User: The target is a type II toxin-antitoxin system VapC family toxin from Synechococcus elongatus.

Target sequence: MIQLLIDTHILVWYLQADHHLDAKTAELLEDTRYDLNVSIVSIWEMAIKSGLGKLSLTIEFKDLKDLLGRLSIAVLPVEFEDIHEYLNLPFFNDHRDPFDRMLIAQSMRRSLRIVSNDSSFDLYNVDRIWI

Starting nanobody, numbered sequentially along the chain: QVQLVESGGGLVQAGGSLRLSCAASGLSSSDSSRGWFRQAPGKEREFVAAISIVGFTYYADSVKGRFTISRDNSKNTQYLQMNSLKPEDTAVYYCAARLGRLRGPLFEFDYWGQGTQVTVSS

The predicted pose of the binder on its target:
């Protein structure tokens, strides 16, 4: 079973049936040949943005855990080994925020393919899927 | 026990419209994906439309732009609005459901209704 890690804004678009997520990527996320994962740091990032008024969720945040369960999307904790991988990530000449770097670290350590439209992830040894 | 019951089928002139309904029981609307399939005499059952838990919709090319799937979670009911009907749309229409995400790419479903006949006369 192929394991996917969903980028934060891709998750938001999917959960809200947002038209910015094109049909082919939505079909990918519906394909049960893949196990879907999201990092707890993406949930934290969503909470920060929602609190700042920079993210408008159509569902209430308190219902998010139940919705992820109904969609069979696992929430991955941050483990010490993920942090160790994070520490070892090379710096490229970009301003990579810590949330993206943790997603990269978890993708590499846990052998997850990452679903993201951000091509800057390709600078790292990750398998990025975008259709 | 899961039950899906279709209604709204019938005879309609080409170019006309019908709205199919599918009432579900024994299955939570908020936990399930829904679909519509059809089977014409002597043909294989074919995919028509699907709607995910979160509201993404998918259509067969043959119905895209003419058919609209929707759902009302408060009534545990899904709908298929069929516009600009053609004689080739004549078939028995089945509603379908599964717990969780849609099972693509084949859109596999676990629960099925008994079907409702739609006949489009030329």
């Amino acid at each position: 079973m192929i394991q996917l890690l969903i980028d934060t804004h891709i998750l938001v678009w999917y959960l809200q049936a947002d038209h910015h997520l094109d049909a082919k990527t939505a079909e990918l996320l519906e394909d049960t040949r893949y196990d879907l994962n999201v990092s707890i740091v993406s949930i934290w990032e969503m909470a920060i943005k929602s609190g700042l008024g920079k993210l408008s969720l159509t569902i209430e945040f308190k219902d998010l855990k139940d919705l992820l369960g109904r969609l069979s999307i696992a929430v991955l904790p941050v483990e010490f080994e993920d942090i160790h991988e994070y520490l070892n990530l090379p710096f490229f000449n970009d301003h990579r925020d810590p949330f993206d770097r943790m997603l990269i670290a978890q993708s590499m350590r846990r052998s997850l393919r990452i679903v993201s439209n951000d091509s800057s992830f390709d600078l790292y040894n990750v398998d990025r899927i975008w259709i | 026990q899961v039950q899906l019951v279709e209604s709204g089928g019938g005879l309609v002139q080409a170019g006309g419209s019908l709205r199919l309904s599918c009432a579900a029981s024994g299955l939570s609307s908020s936990d399930s994906s829904r679909g519509w399939f059809r089977q014409a005499p002597g043909k294989e059952r074919e995919f028509v439309a699907a709607i995910s838990i979160v509201g993404f919709t998918y259509y067969a090319d043959s119905v895209k732009g003419r058919f609209t799937i929707s759902r009302d979670n408060s009534k545990n009911t899904q709908y298929l609005q069929m516009n600009s009907l053609k004689p080739e749309d004549t078939a028995v229409y089945y509603c379908a459901a599964r717990l969780g995400r849609l099972r693509g790419p084949l859109f596999e479903f676990d629960y099925w209704g008994q079907g409702t006949q739609v006949t489009v006369s030329s």

All structures and outcomes here are computational predictions about the interface, not measurements.

The first round changes the nanobody's S to P at position 30 and R to Y at position 103. The S30 backbone hydrogen-bonds to target R70, and R103 to target T32. What happens?

Reply: Predicted binding is reduced. Y103 still rests against target T32, but P30 hardly reaches target R70. Both hydrogen bonds disappear, which may explain the loss.

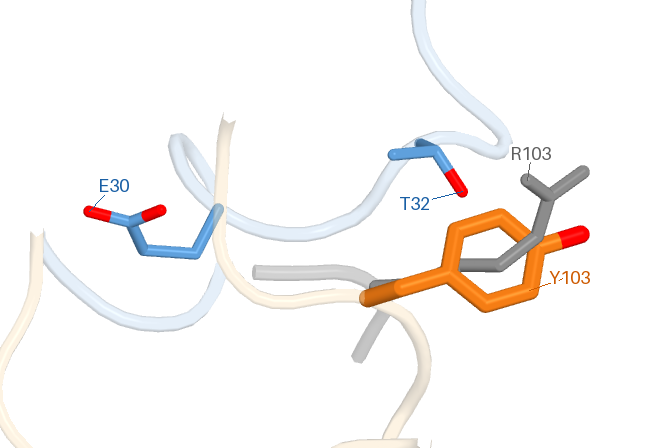
R to Y at position 103, with the old side chain gray, the new one orange, and target E30 and T32 blue. Throughout, dashed lines are the polar contacts of just the one model drawn; the description keeps to bonds found in a majority of the models.

User: Next come Y to G at position 58 and R to T at position 101. Y58 lies against target E27 and E30. R101 hydrogen-bonds to the target backbone at L29 and L71 and touches L36 and L71.

Reply: The predicted loss is large, and the nanobody cannot be placed reliably. Shortening both side chains probably removes important support, though their effects cannot be separated.

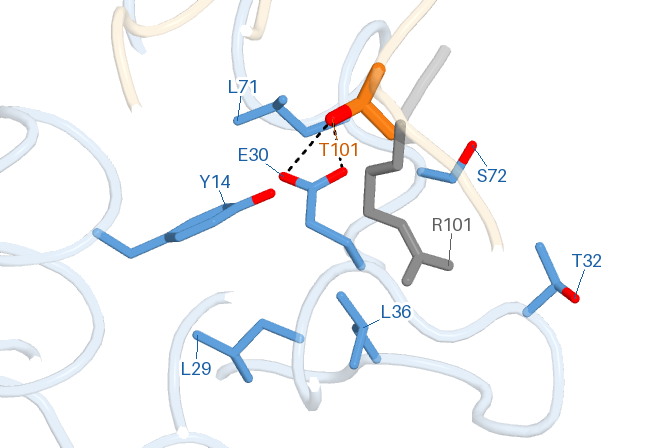
R to T at position 101, with target L29, L36 and L71.

User: What about S to N at position 30 and V to L at position 54? S30 bonds to target R70, while V54 sits against target Y14, L15 and L71.

Reply: The pair is computed to be unfavorable. L54 keeps the same hydrophobic partners, but N30 only grazes target R70, and binder L102 and R103 lose their hydrogen bonds. Those missing polar links may be the cost.

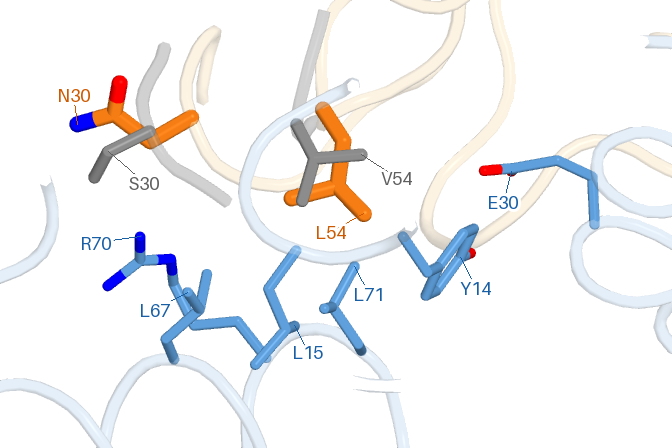
V to L at position 54 and S to N at position 30, with target Y14, L15, R70 and L71.

User: And S to T at position 52 with G to N at position 104? S52 hydrogen-bonds to target E30, and G104 skims target E30, D31 and T32.

Reply: Predicted binding is essentially unchanged, so the parent stays. T52 keeps the bond and N104 adds one to the target's E27 backbone. Binder L102 and R103 lose some packing, perhaps offsetting that addition.

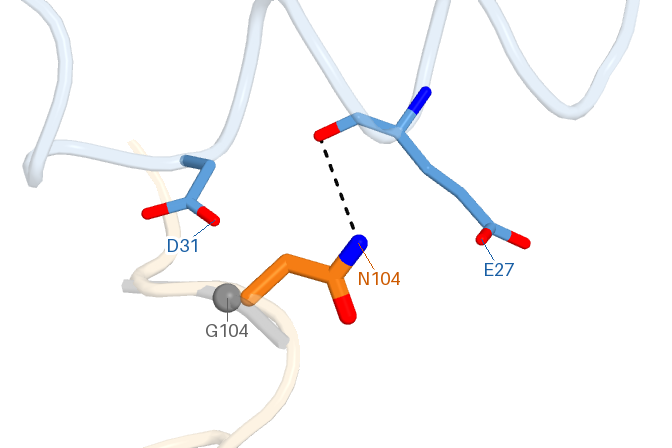
G to N at position 104, with target E27 and D31.

User: Consider Y to R at position 58 and P to V at position 105. Y58 contacts target E27 and E30, while P105 brushes target D31 and R33.

Reply: This gives a predicted loss. R58 touches only target E27, V105 finds no steady partner, and binder S52 loses its bond to target E30. Despite the acidic neighbors, a ring may suit position 58 better than a positive charge.

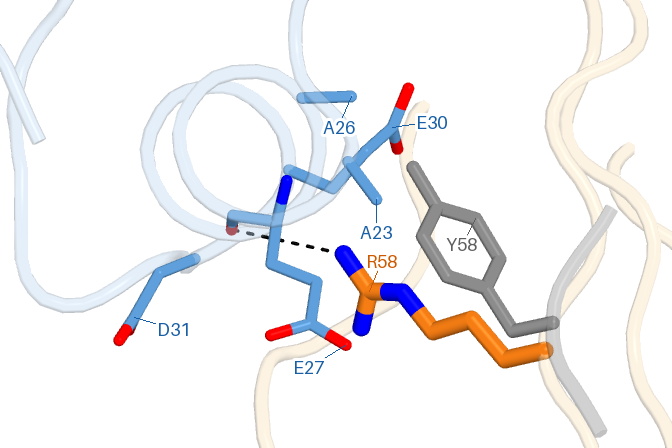
Y to R at position 58, with target A26, E27 and E30.

User: How do V to L at position 54 and R to K at position 101 fare? V54 meets target Y14, L15 and L71, and R101 bonds to the target backbone.

Reply: Predicted binding is sharply reduced, with no dependable model of the complex. The earlier variant carrying L54 suffers less, which casts suspicion on K101. Lysine keeps the charge but lacks arginine's flat array of hydrogen-bond donors.

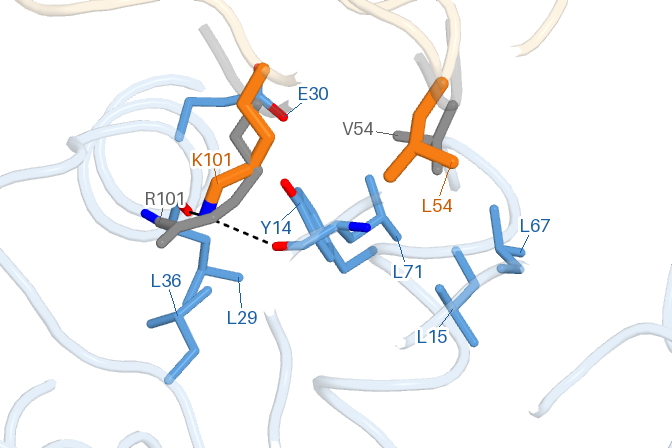
R to K at position 101 and V to L at position 54, with target Y14, L15, L29 and L71.

User: Next are Y to F at position 58 and F to Y at position 107. Y58 touches target E27 and E30, whereas F107 has no consistent contact.

Reply: Predicted binding is improved, and both substitutions enter the parent. F58 covers target A26 as well as E27 and E30, and Y107 hydrogen-bonds to target E27, although binder R103 loses its bond. Broader ring packing, the new hydroxyl or both could be responsible.

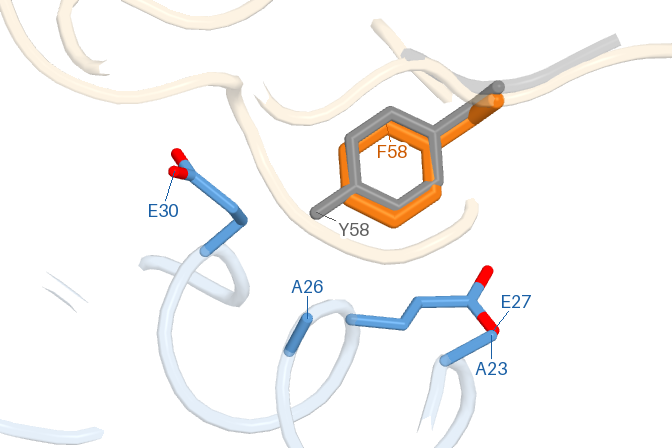
Y to F at position 58, with target A26, E27 and E30.

User: What of R to D at position 101 and Y to R at position 107? In this parent, R101 bonds to the target backbone at L29, Y34 and L71, and Y107 to target E27.

Reply: They are computed to be strongly unfavorable, and no trustworthy arrangement emerges. Aspartate cannot donate hydrogen bonds to backbone carbonyls and may repel target E30, though R107 could also contribute.

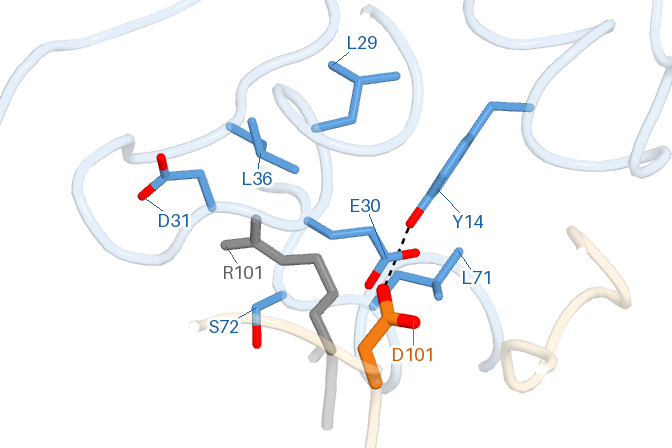
R to D at position 101, with target L29, E30 and L71.

User: Now take L to R at position 102 with Y to R at position 107. L102 holds target E30 through packing and a backbone hydrogen bond, while Y107 bonds to target E27.

Reply: Predicted binding is reduced. Both arginines scarcely reach the target. Binder R98 gains a salt bridge to target E30 and binder G104 a bond to target T32, but these apparently cannot replace the bonds lost at binder positions 52, 101, 102 and 107.

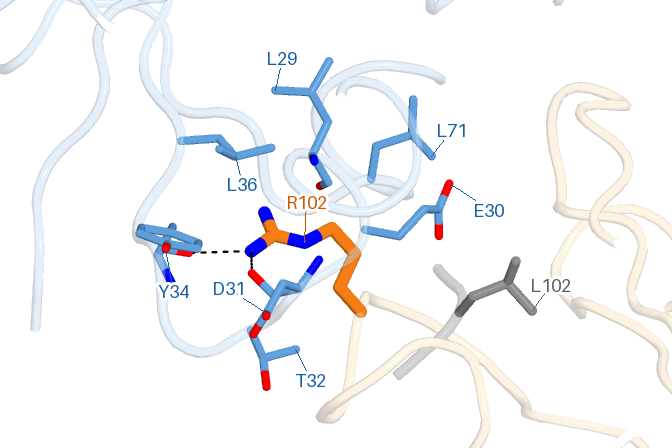
L to R at position 102, with the old binder overlaid on the new pose, beside target E30 and T32.

User: What does R to Y at position 101 do alone? Besides its backbone bonds, R101 lies against target L36 and L71.

Reply: It brings a large predicted loss. Y101 touches target T32, L71 and S72 but makes none of those bonds, and binder D31 loses packing against target R70. Bulk alone seems unable to replace arginine's hydrogen bonding.

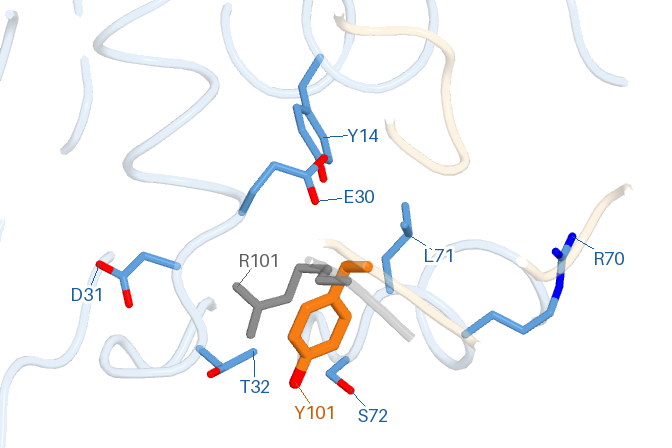
R to Y at position 101, with target T32, L71 and S72.

User: How about G to D at position 55 and F to L at position 58? G55 grazes target A17, and F58 covers target A26, E27 and E30.

Reply: The combination is computed to be unfavorable. D55 adds no contact, L58 reaches only target E27, and binder F56 slips off target Y14. Leucine probably covers this helix less well than a flat ring, though D55 may share the blame.

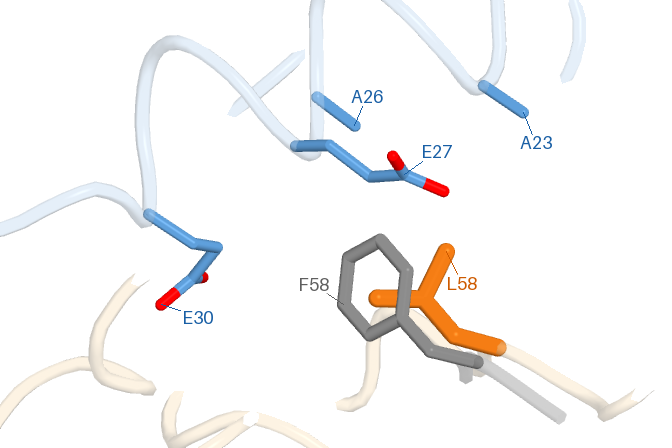
F to L at position 58, with target A26, E27 and E30.

User: Next, R to S at position 101 and L to F at position 102. R101 bonds to the target backbone, and L102 to target E30.

Reply: A predicted loss follows. S101 makes only glancing contact, and F102 touches target E30 without the hydrogen bond. Serine is probably too short to reach arginine's partners.

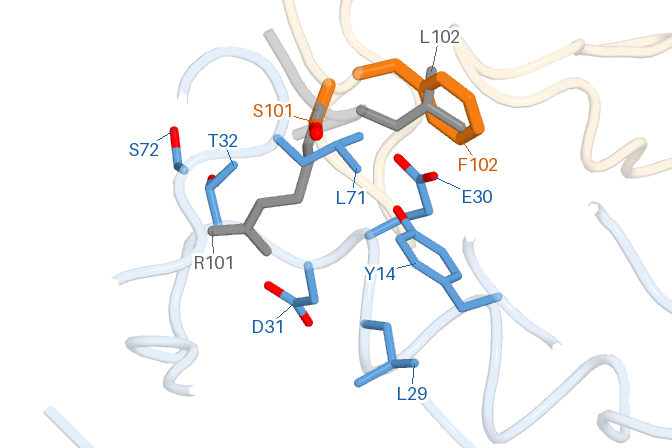
R to S at position 101 and L to F at position 102, with target L29, E30 and L71.

User: And G to I at position 55 with Y to I at position 107? G55 skims target A17, while Y107 bonds to target E27.

Reply: Predicted binding is greatly reduced, and the complex is too uncertain for contacts to explain why. Isoleucine lacks tyrosine's hydroxyl and might strain the loop where it replaces glycine.

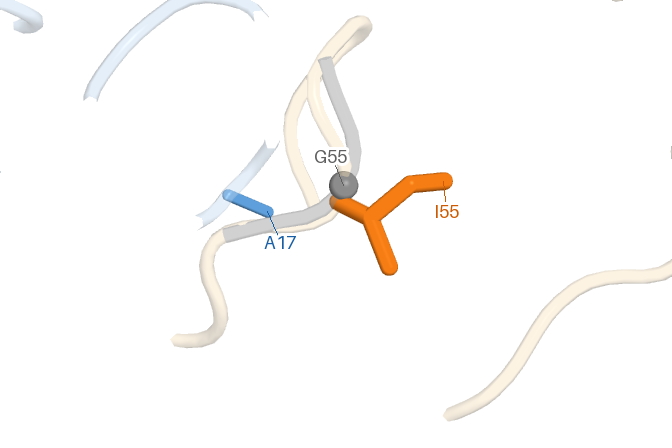
G to I at position 55, with target A17.

User: What about R to S at position 101 by itself? R101 bonds to the target backbone at L29, Y34 and L71.

Reply: Predicted binding is reduced, though less than with tyrosine. S101 hardly touches the target, and binder S30, S52 and Y107 lose hydrogen bonds, suggesting that arginine steadies the wider interface.

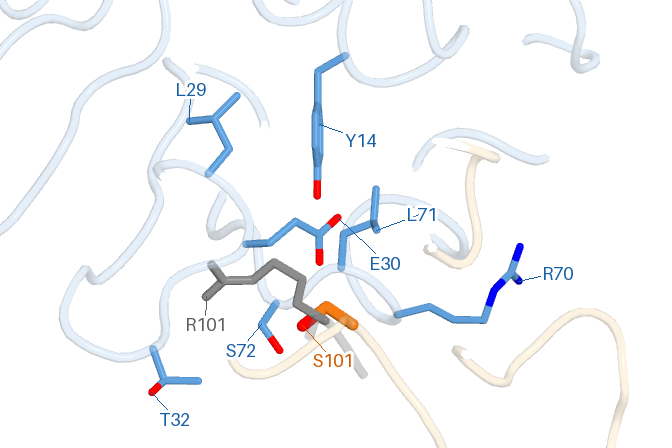
R to S at position 101, with target E30, R70 and L71.

User: Consider V to N at position 54 and G to S at position 104. V54 contacts target Y14, L15 and L71, and G104 shares a backbone-to-backbone bond with target E30.

Reply: Predicted binding stays about level, so neither is kept. N54 bonds to the target backbone at Y14, and S104 at E27 and D31. These bonds may merely balance reduced hydrophobic contact and the loss of bonds from binder positions 52 and 104 to target E30.

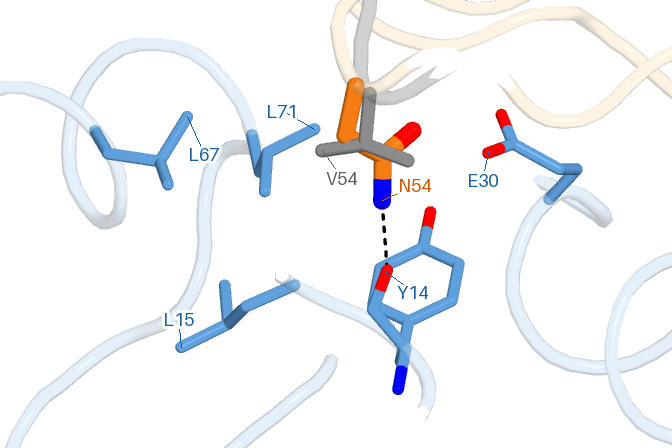
V to N at position 54, with target Y14, L15 and L71.

User: What does F to W at position 56 do? F56 sits among target Y14, A17, L21 and A26.

Reply: It yields a predicted gain and joins the parent. W56 keeps those partners, extends to target D18 and H19, and hydrogen-bonds to the target's Y14 backbone. The larger indole likely fills this site better while supplying an NH donor that phenylalanine lacks.

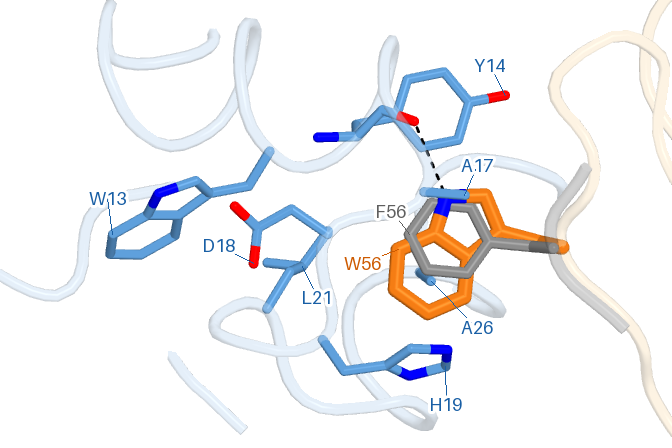
F to W at position 56, with target Y14, A17, D18, H19, L21 and A26.

User: Then come W to R at position 56 and L to P at position 102. W56 occupies that site around target Y14, and the L102 backbone bonds to target E30.

Reply: These are computed to be highly unfavorable, leaving the binding geometry unresolved. Arginine probably fits the largely hydrophobic site poorly, and proline has no backbone NH to donate. Either could matter.

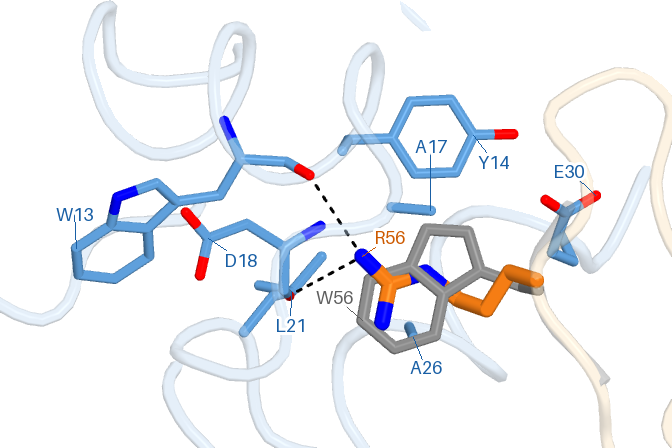
W to R at position 56, with target Y14, A17, L21 and A26.

User: How about S to A at position 33 and R to S at position 103? S33 has no stable target contact, and R103 now only brushes target E30 and T32.

Reply: Predicted binding is improved, and both are carried forward. S103 touches target T32 and forms a backbone-to-backbone bond with target E30. Binder P105 gains contact with target D31, while binder V54 leaves target L71. A smaller residue may let CDR3 settle closer, though A33, still without a steady contact, could help indirectly.

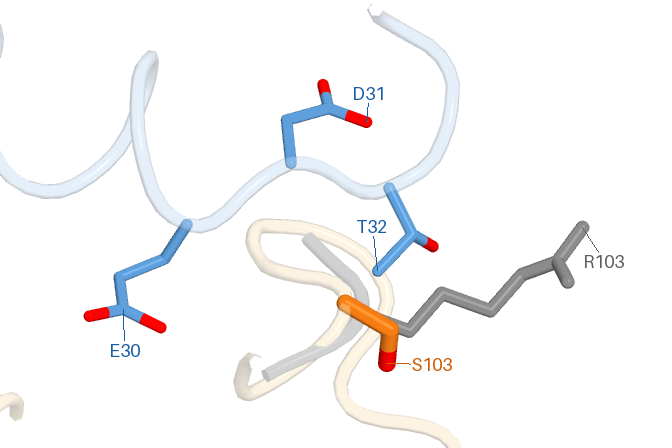
R to S at position 103, with target E30, D31 and T32.

User: Which design is best overall?

Reply: It carries S to A at position 33, F to W at position 56, Y to F at position 58, R to S at position 103 and F to Y at position 107. Its predicted binding is greatly improved over the start, and its interface is modelled with confidence.

Final sequence: QVQLVESGGGLVQAGGSLRLSCAASGLSSSDSARGWFRQAPGKEREFVAAISIVGWTFYADSVKGRFTISRDNSKNTQYLQMNSLKPEDTAVYYCAARLGRLSGPLYEFDYWGQGTQVTVSS

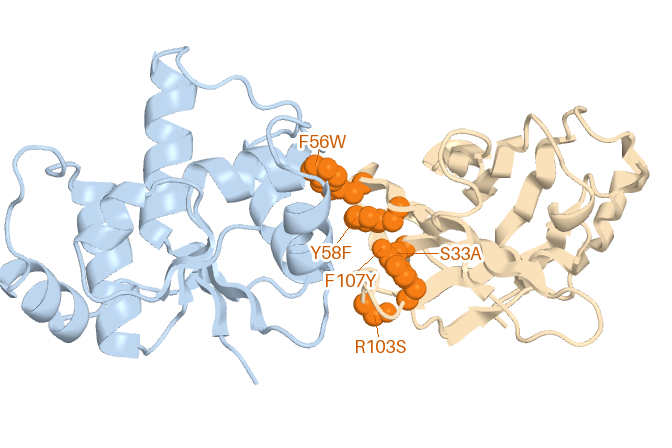
The whole final complex, with the target pale blue, the binder pale orange and side chains that differ from the start as orange spheres.

User: What does this target want from a binder?

Reply: The predictions favor arginine at binder position 101, bonding to the target backbone at L29, D31, Y34 and L71. Every variant lacking it shows a predicted loss. They also favor aromatic CDR2 residues: tryptophan at 56 beside target Y14, and phenylalanine at 58 across target A26, E27 and E30. Binder I53 and V54 add hydrophobic contact nearby.

Target E30 is a hydrogen-bonding hub, engaged by binder S52 and the backbone of positions 102 to 104. Binder Y107 bonds to target E27, while binder S30 and D31 hold target R70 through a backbone bond and a salt bridge. Support for F58, Y107 and a small residue at 103 comes only from paired substitutions.

The predictions argue against replacing R101 and, again from paired changes, against losing the rings at 56, 58 or 107 or replacing S30, G55 or L102. Although the target surface around E27 and E30 is acidic, no variant adding arginine improves predicted binding, so close fit and well-placed hydrogen bonds appear to matter more than extra positive charge.